# Antibody Fv designs against the phage phi105 immunity repressor

The target was the immunity repressor protein of Bacillus phage phi105.

Target sequence: MTVGQRIKAIRKERKLTQVQLAEKANLSRSYLADIERDRYNPSLSTLEAVAGALGIQVSAIVGEETLIKEEQAEYNSKEEKDIAKRMEEIRKDLEKSDGLSFSGEPMSQEAVESLMEAMEHIVRQTQRINKKYTPKKYRNDDQE

Starting Fv: VH: QITLKESGPTLVKPTQTLTLTCTVSGFSLTDDLVHWIRQPPGKALEWLGVIWDEGPTAYNAAFMSRLTITKDNSKNQVVLTMNNMDPVDTATYYCAREPSSEAGFAYWGQGTLVTVSS VL: DIQMTQSPSSLSASVGDRVTITCKASQDINKYLAWYQQKPGKAPKLLIYDTSNRATGVPDRFSGSGYGTDFTFTISSLQPEDIATYFCQQLNSLPLTFGQGTKLEIK

Backbone model:
């Protein structure tokens, strides 16, 4: 059973409407409805709020392995967004008159592309090294 | 009466940031969802994202690094920000209301055509 | 992501004809499927929600059926004002996805 299916089943067992459970969990009805449909994969803190409102442990909704996967997925998503943002900031610096922060003169487009490729490799290599301290099942890197 | 209206620039240069505002009336942003959708000329609609009142957002993965959706319930506004615009992002941008009980968008804004060119 | 495959991509028919458009989901979407009409320069107009329910003000000639992965949209007797592009949309899973559309023309 999915997380949403388990929440819905337990809610019905408790004789609660979606409105009633949402109010107890301090959520909107529309947000709870999307969670129950598995339309959206909520954060662990949200699932803890729902579990608290149902009077159960969050492990009854997700299980221990799923809790670990959720934490890793959130971490990986933030990491990729941060990398993308940082790479774009560096590119802007290198291409503008403000690119003086690196060399005092703007670099050629070819030189900028070469540097960006090298820096991306370094950032991703650092990321791979950090993943060695992450449990194997949290790695989303199927061939990477 | 339920209405939605998109507002913002209609011409954007490549690399610039697009900011569009959806102003709503006749329903509460705390109860119903507003989605952002776009349609490139002659092409299918593409879902961009949504924001829940609790704060979480969901974005189409193809755009996730460039999108931010925020809202201001007191102003009845949902704001789309899209960084690093490119000519392929030329499209009509819509906001649409999703009620909690039905699978379908009965209410759309009129749309705003955003052209990305030099 | 759930792909929505719509067929045909274009269709030409006479006033009074029965028109059928199909939409196939790459995964089970239950009943969470909508049909829209879109005319040039206009926002989509909801015709059918939850697979088979007509939206308010939609004429009886428009209908939908299906479940799971296979869905059908029908105009029982084509009218001149029905010239438009028609889209399906799944609302089961994020990202929400749309069919490529069926352009309907009248001979």
């Amino acid at each position: 059973m999915t997380v949403g299916q388990r929440i819905k089943a337990i809610r019905k067992e408790r004789k609660l409407t979606q409105v009633q459970l949402a109010e107890k969990a301090n959520l909107s009805r529309s947000y709870l409805a999307d969670i129950e449909r598995d339309r959206y994969n909520p954060s662990l803190s949200t699932l803890e709020a729902v579990a608290g409102a149902l009077g159960i442990q969050v492990s009854a909704i997700v299980g221990e392995e799923t809790l670990i996967k959720e934490e890793q997925a959130e971490y990986n998503s933030k990491e990729e967004k941060d990398i993308a943002k940082r790479m774009e900031e560096i590119r802007k610096d290198l291409e503008k008159s403000d690119g003086l922060s690196f060399s005092g003169e703007p670099m050629s487009q070819e030189a900028v592309e070469s540097l960006m490729e090298a820096m991306e490799h370094i950032v991703r290599q650092t990321q791979r090294i950090n993943k060695k301290y992450t449990p194997k099942k949290y790695r989303n890197d199927d061939q990477e | 009466q339920i209405t939605l209206k998109e507002s913002g620039p209609t011409l954007v240069k490549p690399t610039q940031t697009l900011t569009l505002t959806c102003t709503v009336s006749g329903f509460s942003l705390t109860d119903d969802l507003v989605h952002w959708i776009r349609q490139p000329p002659g092409k299918a609609l593409e879902w961009l994202g949504v924001i829940w009142d609790e704060g979480p957002t969901a974005y189409n993965a193809a755009f996730m690094s460039r999108l931010t959706i925020t809202k201001d319930n007191s102003k009845n506004q949902v704001v789309l920000t899209m960084n690093n615009m490119d000519p392929v992002d030329t499209a009509t941008y819509y906001c649409a209301r999703e009620p909690s009980s039905e699978a379908g968008f009965a209410y759309w804004g009129q749309g705003t055509l955003v052209t990305v060119s030099s | 992501d759930i792909q929505m495959t719509q067929s045909p991509s274009s269709l030409s028919a006479s006033v009074g004809d029965r028109v059928t458009i199909t939409c196939k989901a790459s995964q089970d979407i239950n009943k969470y499927l909508a049909w829209y009409q879109q005319k040039p320069g206009k926002a989509p107009k909801l015709l059918i929600y939850d697979t088979s329910n007509r939206a308010t003000g939609v004429p009886d000639r428009f209908s939908g059926s299906g479940y799971g992965t296979d869905f059908t949209f029908t105009i029982s007797s084509l009218q001149p004002e029905d010239i438009a592009t028609y889209f399906c949309q799944q609302l089961n899973s994020l990202p929400l996805t749309f069919g490529q559309g069926t352009k309907l023309e009248i001979k």

The target site comprised Arg29, Ser30, Tyr31, Asp34 and Arg37 in helices, and Leu27, Ser28, Asp38, Arg39 and Tyr40 in loops. None of these antibodies was made or assayed; all structures and outcomes were computed predictions.

Each design was built on and compared with the best so far, called the template, and its mutations were carried forward only if it ranked better. Numbering is sequential along each chain and follows no antibody scheme.

1. VL Asn92 to Leu, in CDR-L3, ranked just as poorly as the starting Fv. Neither could be placed reliably on the target, so there were no contacts by which to judge this change from an amide to a hydrocarbon.

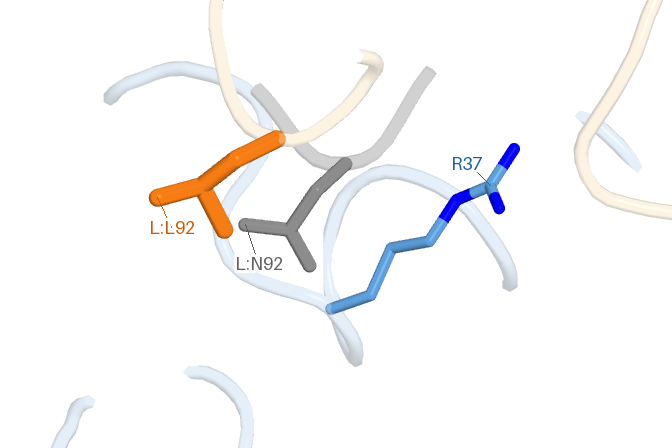
VL Asn92 to Leu is shown with target Arg37, with the old side chain in gray, the new in orange and the target in blue. These views use one predicted model apiece and draw its polar contacts as dashes; the text counts only contacts that most of the models share.

2. VH Trp52 to Leu and VH Glu54 to Leu, both in CDR-H2, left the ranking equally low. With aliphatic side chains replacing an aromatic ring and a charge, the Fv still lacked a dependable predicted binding mode.

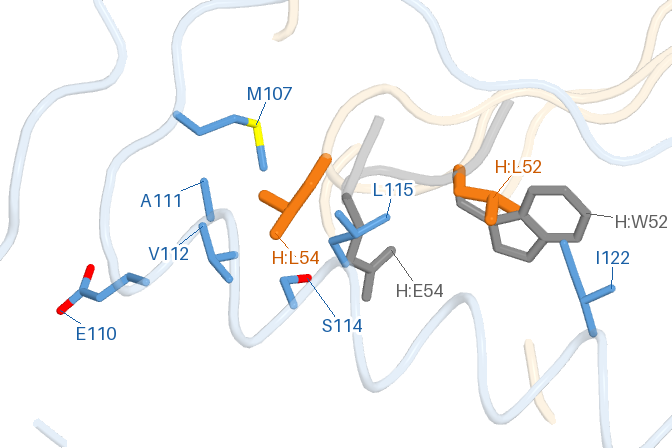
VH Trp52 to Leu and Glu54 to Leu are shown with target residues including Met107, Glu110 and Leu115, the old binder overlaid on the new pose.

3. VH Leu33 to Met, in CDR-H1, ranked better and became the template. A credible pose emerged, with VH Met33 grazing target Ser30, Asp34 and Arg39. Flexible, unbranched methionine may have fitted this polar surface more easily than leucine, although such light contact did not fully explain the gain.

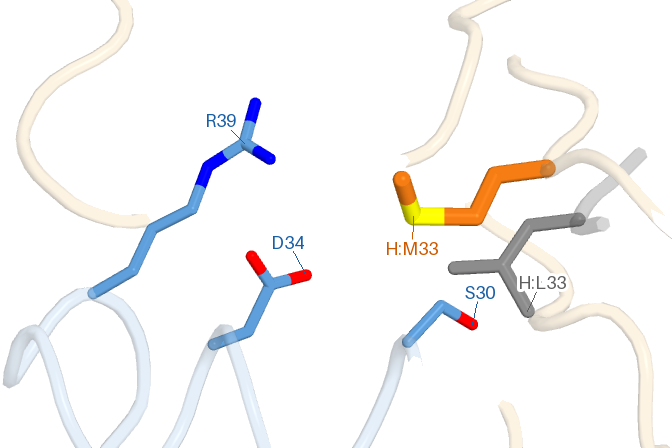
VH Leu33 to Met is shown with target Ser30, Asp34 and Arg39.

4. VH Val34 to Ile in CDR-H1, with VH Glu54 to Ile, ranked better, and both were kept. VH residue 34 had no lasting target contact before or after. VH Glu54 had rested against target Ser28, whereas isoleucine also reached Leu27 and Tyr31, plausible partners for a hydrophobic side chain. This design alone could not show which mutation mattered.

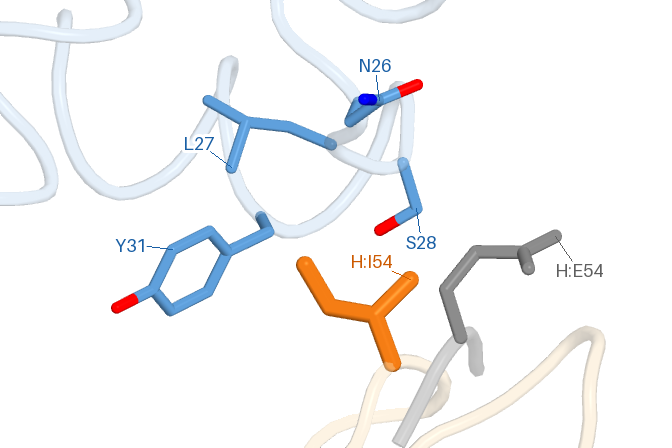
VH Glu54 to Ile is shown with target Asn26, Leu27, Ser28 and Tyr31.

5. VH Ser100 to Tyr in CDR-H3, with VL Tyr32 to Glu in CDR-L1, ranked far worse. The serine had hydrogen-bonded to target Arg29, and VL Tyr32 had lain against target Arg37; afterwards no reliable pose remained. Crowding in CDR-H3, loss of the ring beside the arginine, or both could have been responsible.

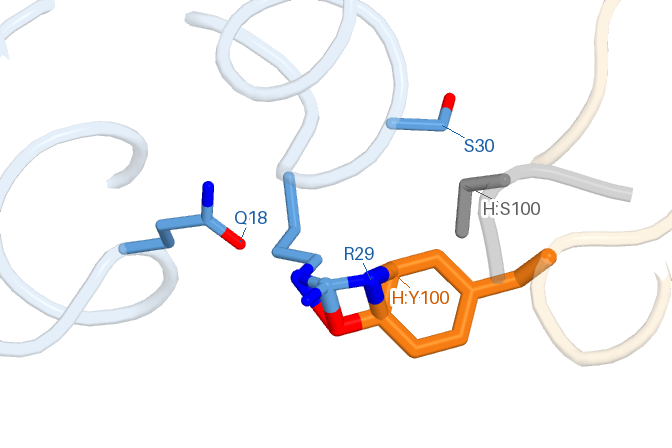
VH Ser100 to Tyr is shown with target Gln18, Arg29 and Ser30, the old binder overlaid on the new pose.

6. VH Asp53 to Pro in CDR-H2, with VL Leu94 to Ile in CDR-L3, ranked about level with the template. Proline gave up the aspartate's hydrogen bonds to target Ser28 and Ser30 and simply leaned on Ser28. New bonds from the VH Ile54 backbone to that serine may have compensated. VL Ile94 preserved both the backbone bond with target Arg39 and the packing against Tyr40.

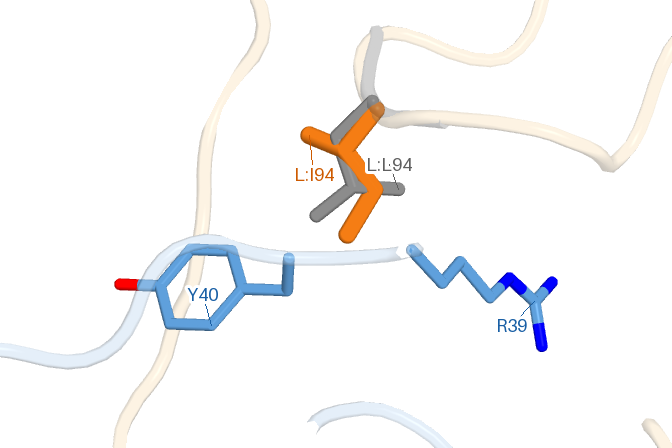
VL Leu94 to Ile is shown with target Arg39 and Tyr40, the old binder overlaid on the new pose.

7. VL Leu96 to Asn, in CDR-L3, made little difference to the ranking. Leucine had only brushed target Arg39, while the amide hydrogen-bonded to it. However, the VL Leu91 backbone lost its bond to the same arginine and VH Ile54 left target Ser28, so gains and losses may have cancelled.

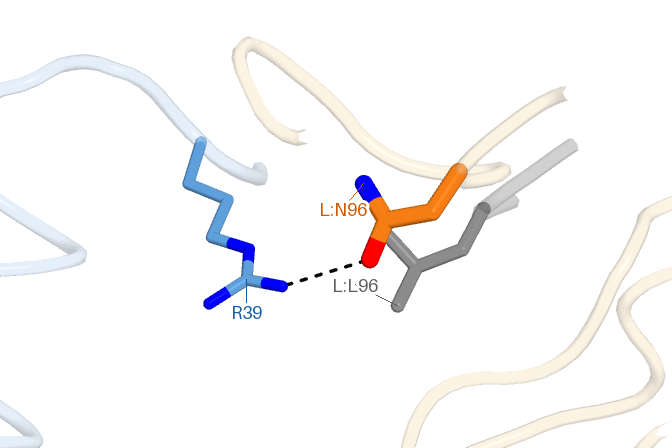
VL Leu96 to Asn is shown with target Arg39.

8. VH Ile54 to Glu, a reversion, ranked about the same. Glutamate retained the packing against target Leu27, Ser28 and Tyr31 and took over hydrogen bonding to Ser28 from VH Asp53, while VH Asp31 gained a salt bridge to target Arg29. Since isoleucine was dispensable here, the gain in design 4 probably came from VH Ile34, acting indirectly. The template kept both isoleucines.

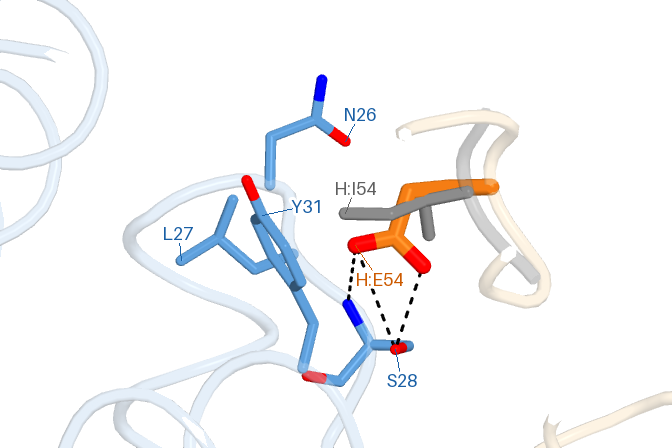
VH Ile54 to Glu is shown with target Asn26, Leu27, Ser28 and Tyr31.

9. With VH Ala103 to Ser, in CDR-H3, the design ranked better and replaced the template. Alanine had made no persistent contact; serine lightly touched target Arg37 in a shifted pose. A small hydroxyl group may have suited the arginine's polar surroundings, though the shift itself could also have contributed.

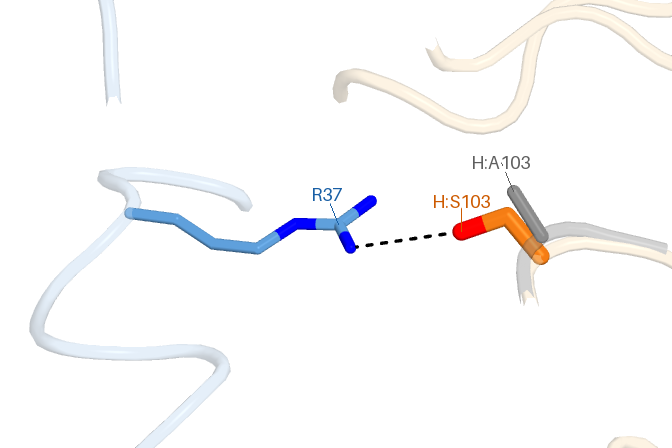
VH Ala103 to Ser is shown with target Arg37, the old binder overlaid on the new pose.

10. VH Ile54 to Asp and VH Pro56 to Tyr, in CDR-H2, together ranked worse. As the pose moved, aspartate hydrogen-bonded to target Ser28 but lost isoleucine's reach to Leu27 and Tyr31. The new tyrosine touched both of those, where proline had met only target Tyr31. Either the short, charged side chain or the loss of proline's rigidity might have outweighed the added contacts.

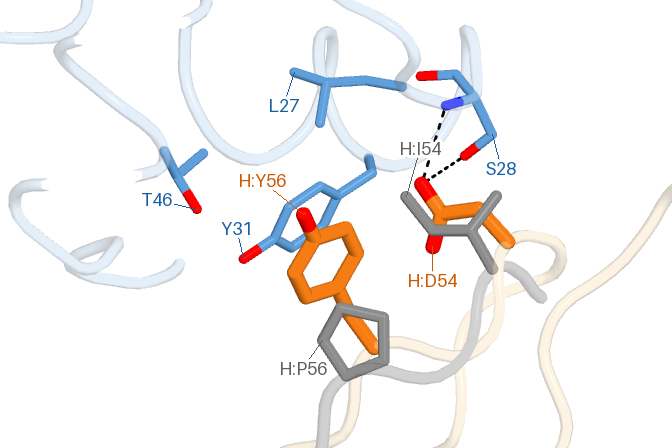
VH Ile54 to Asp and Pro56 to Tyr are shown with target Leu27, Ser28, Tyr31 and Thr46.

11. Pairing VH Asp53 to Tyr with VL Tyr32 to Asp ranked far worse. The Fv shifted, and the hydrogen bonds from VH residue 53 to target Ser28 and Ser30 dwindled to a glancing contact with Ser28. Target Arg37 lost both the VL Tyr32 ring and its bond to the VL Leu91 backbone. As in design 5, an acid replacing that ring accompanied a large drop, but neither design isolated it.

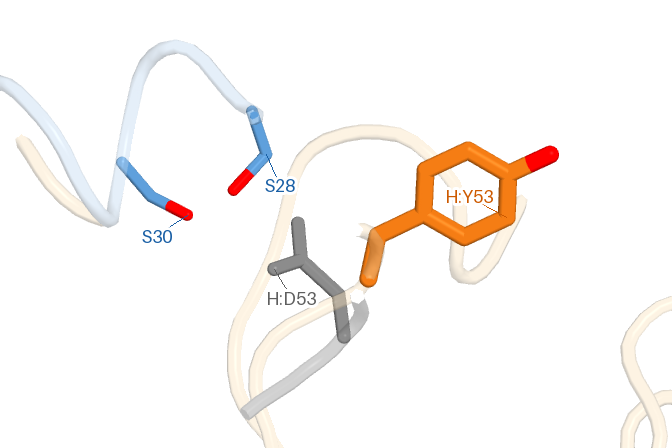
VH Asp53 to Tyr is shown with target Ser28 and Ser30.

12. VH Ser103 to Trp ranked worse. Serine's light contact with target Arg37 disappeared, and tryptophan found no stable partner. In the altered pose VH Ser101 bonded to target Asp34, Arg37 and Arg39, while VH Asp53 released target Ser30. The bulky ring probably forced a less favorable arrangement despite the new bonds.

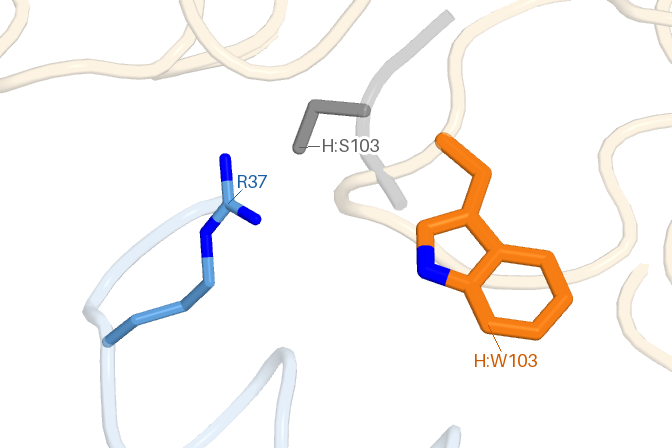
VH Ser103 to Trp is shown with target Arg37.

13. VH Ile54 to Gln, with VH Glu102 to Gln in CDR-H3, left the ranking essentially unchanged. VH Gln54 kept contact with target Ser28 but not Leu27 or Tyr31, and VH residue 102 stayed off the interface. The pose shifted, and VH Asp53 lost its bonds to target Ser28 and Ser30. Packing of VH Trp52 against target Asp34 and a backbone bond from VH Met64 to target Arg128 perhaps offset this.

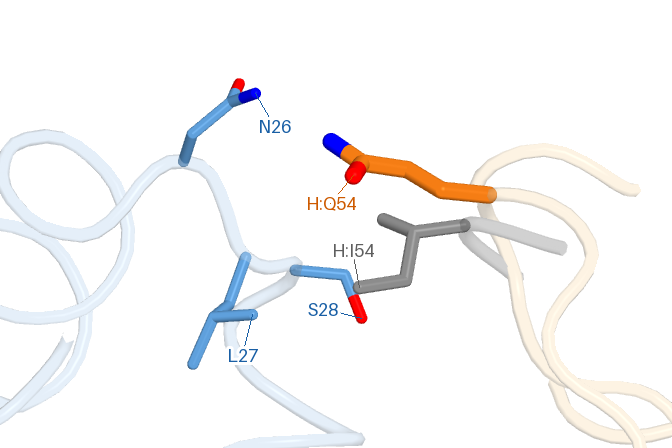
VH Ile54 to Gln is shown with target Asn26, Leu27 and Ser28, the old binder overlaid on the new pose.

14. VH Trp52 to Val and VH Tyr59 to Ser, both in CDR-H2, ranked far worse. Tryptophan had packed against target Tyr31 and Tyr40 and hydrogen-bonded to Asp34, whereas VH Tyr59 had merely skimmed target Lys81. The mutant could not be placed with confidence. Small valine cannot reproduce the indole's broad face or hydrogen bond, making it the likelier, though unproven, cause.

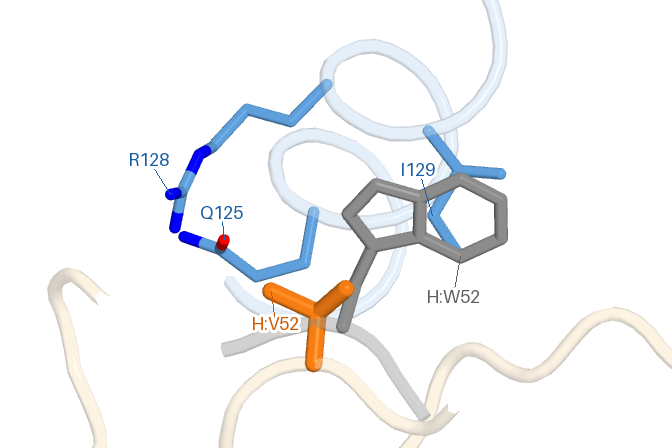
VH Trp52 to Val is shown with target Gln125, Arg128 and Ile129, the old binder overlaid on the new pose.

15. The combination of VH Trp52 to Arg and VH Ser103 to Asp ranked far worse. On paper, the new charges complemented target Asp34 and Arg37, which the old residues had contacted, yet no trustworthy pose survived. Charge matching apparently could not replace the aromatic packing, although the new aspartate may have done its own damage.

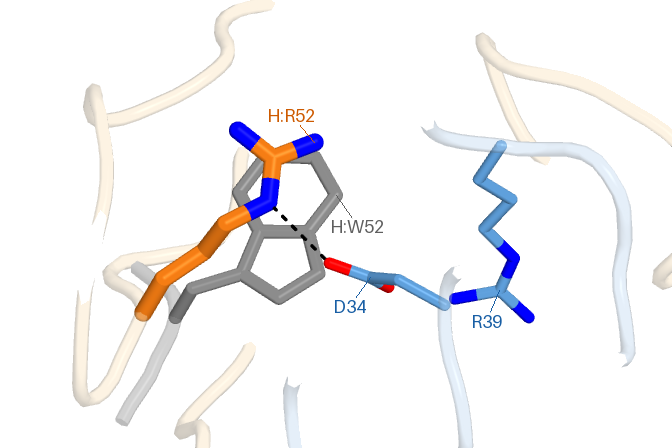
VH Trp52 to Arg is shown with target Asp34 and Arg39, the old binder overlaid on the new pose.

16. VH Pro56 to Met ranked worse. Both side chains lay against target Tyr31, but the pose moved, adding the same contacts elsewhere as in design 10: VH Trp52, Ala58 and Ser100 against target Asp34, Tyr40 and Ser30, respectively. Together these designs suggested that proline mattered for the shape it imposed on CDR-H2.

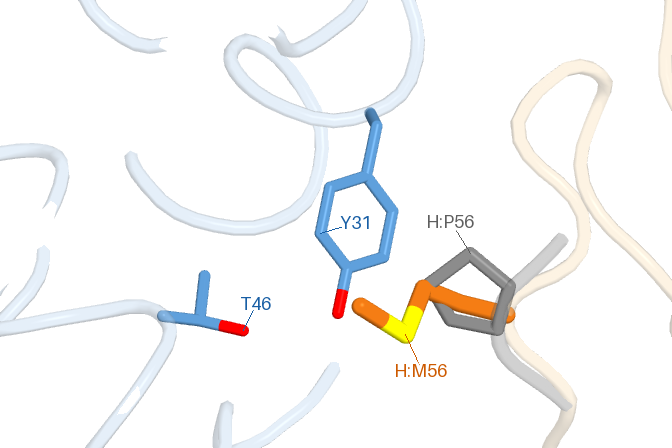
VH Pro56 to Met is shown with target Tyr31 and Thr46, the old binder overlaid on the new pose.

17. VH Gly104 to Ser in CDR-H3, with VL Leu96 to Asn, ranked better, and both entered the template. VL Asn96 again turned a faint contact with target Arg39 into a hydrogen bond, while VL Leu91 lost its own. VH residue 104 engaged the target in neither form, but the pose shifted. Because the asparagine alone had been neutral on an earlier template, serine may have helped by restraining CDR-H3, or the mutations may have cooperated.

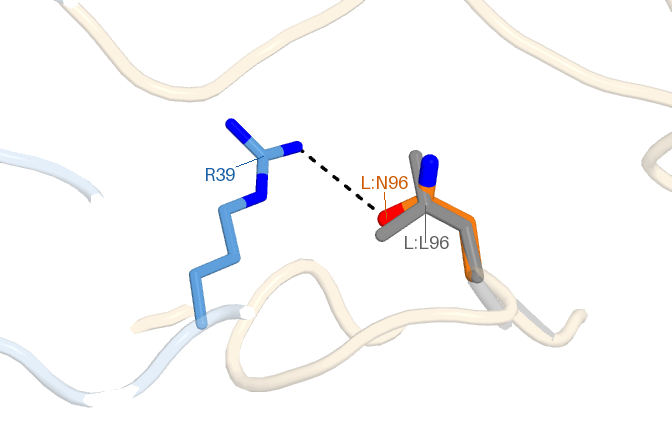
VL Leu96 to Asn is shown with target Arg39, the old binder overlaid on the new pose.

18. VH Glu102 to Tyr, with VL Lys31 to Asn in CDR-L1, ranked slightly better, and both were retained. The pose shifted, but neither position held a target contact before or after, leaving the small gain unexplained.

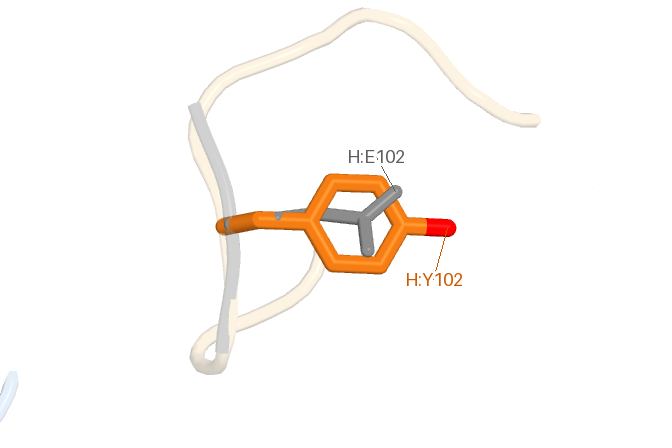
VH Glu102 to Tyr is shown with no target residue near enough to draw.

Design 18 was the best overall and ranked far better than the start, with moderate confidence in its predicted interface. It carried VH Met33, Ile34, Ile54, Tyr102, Ser103 and Ser104, and VL Asn31 and Asn96.

Final Fv: VH: QITLKESGPTLVKPTQTLTLTCTVSGFSLTDDMIHWIRQPPGKALEWLGVIWDIGPTAYNAAFMSRLTITKDNSKNQVVLTMNNMDPVDTATYYCAREPSSYSSFAYWGQGTLVTVSS VL: DIQMTQSPSSLSASVGDRVTITCKASQDINNYLAWYQQKPGKAPKLLIYDTSNRATGVPDRFSGSGYGTDFTFTISSLQPEDIATYFCQQLNSLPNTFGQGTKLEIK

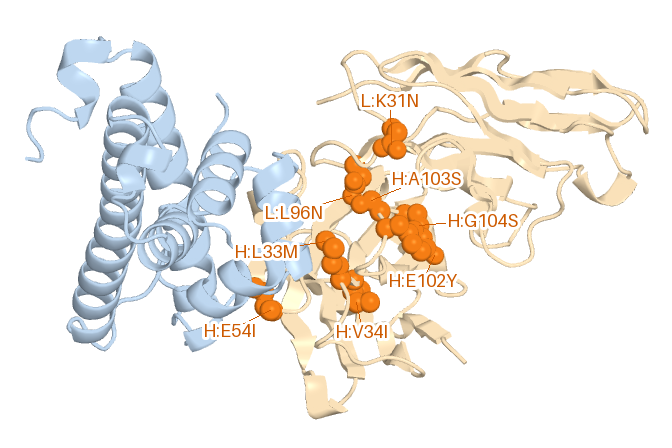
The final complex is shown with the target in pale blue, the binder in pale orange and side chains that differ from the start as orange spheres.

In CDR-H2, the predictions favored VH Trp52 against target Tyr31 and Tyr40, with a hydrogen bond to Asp34, and rigid VH Pro56 against target Tyr31. VH Asp53 bonded to target Ser28 and Ser30, though some designs lost those bonds without penalty. VH position 54, beside target Leu27, Ser28 and Tyr31, accepted isoleucine, glutamate or glutamine. In CDR-H1, VH Met33 and probably Ile34 helped despite little direct contact.

Around the target's arginines, the models favored mostly polar partners. Target Arg29 bonded to the VH Ser100 backbone. Target Arg37 lay against aromatic VL Tyr32 and bonded to small VH Ser103 and the VL Leu91 backbone. Target Arg39 formed a salt bridge with VH Glu98, which was never varied, and hydrogen bonds with VL Asn96 and the backbone of VL Leu94, an aliphatic residue that also packed against target Tyr40.

The predictions argued against bulk at VH position 103 and against replacing VH Pro56. On the less certain evidence of paired mutations, they also disfavored removing VH Trp52, exchanging VL Tyr32 for an acid, and placing tyrosine at VH position 53 or 100.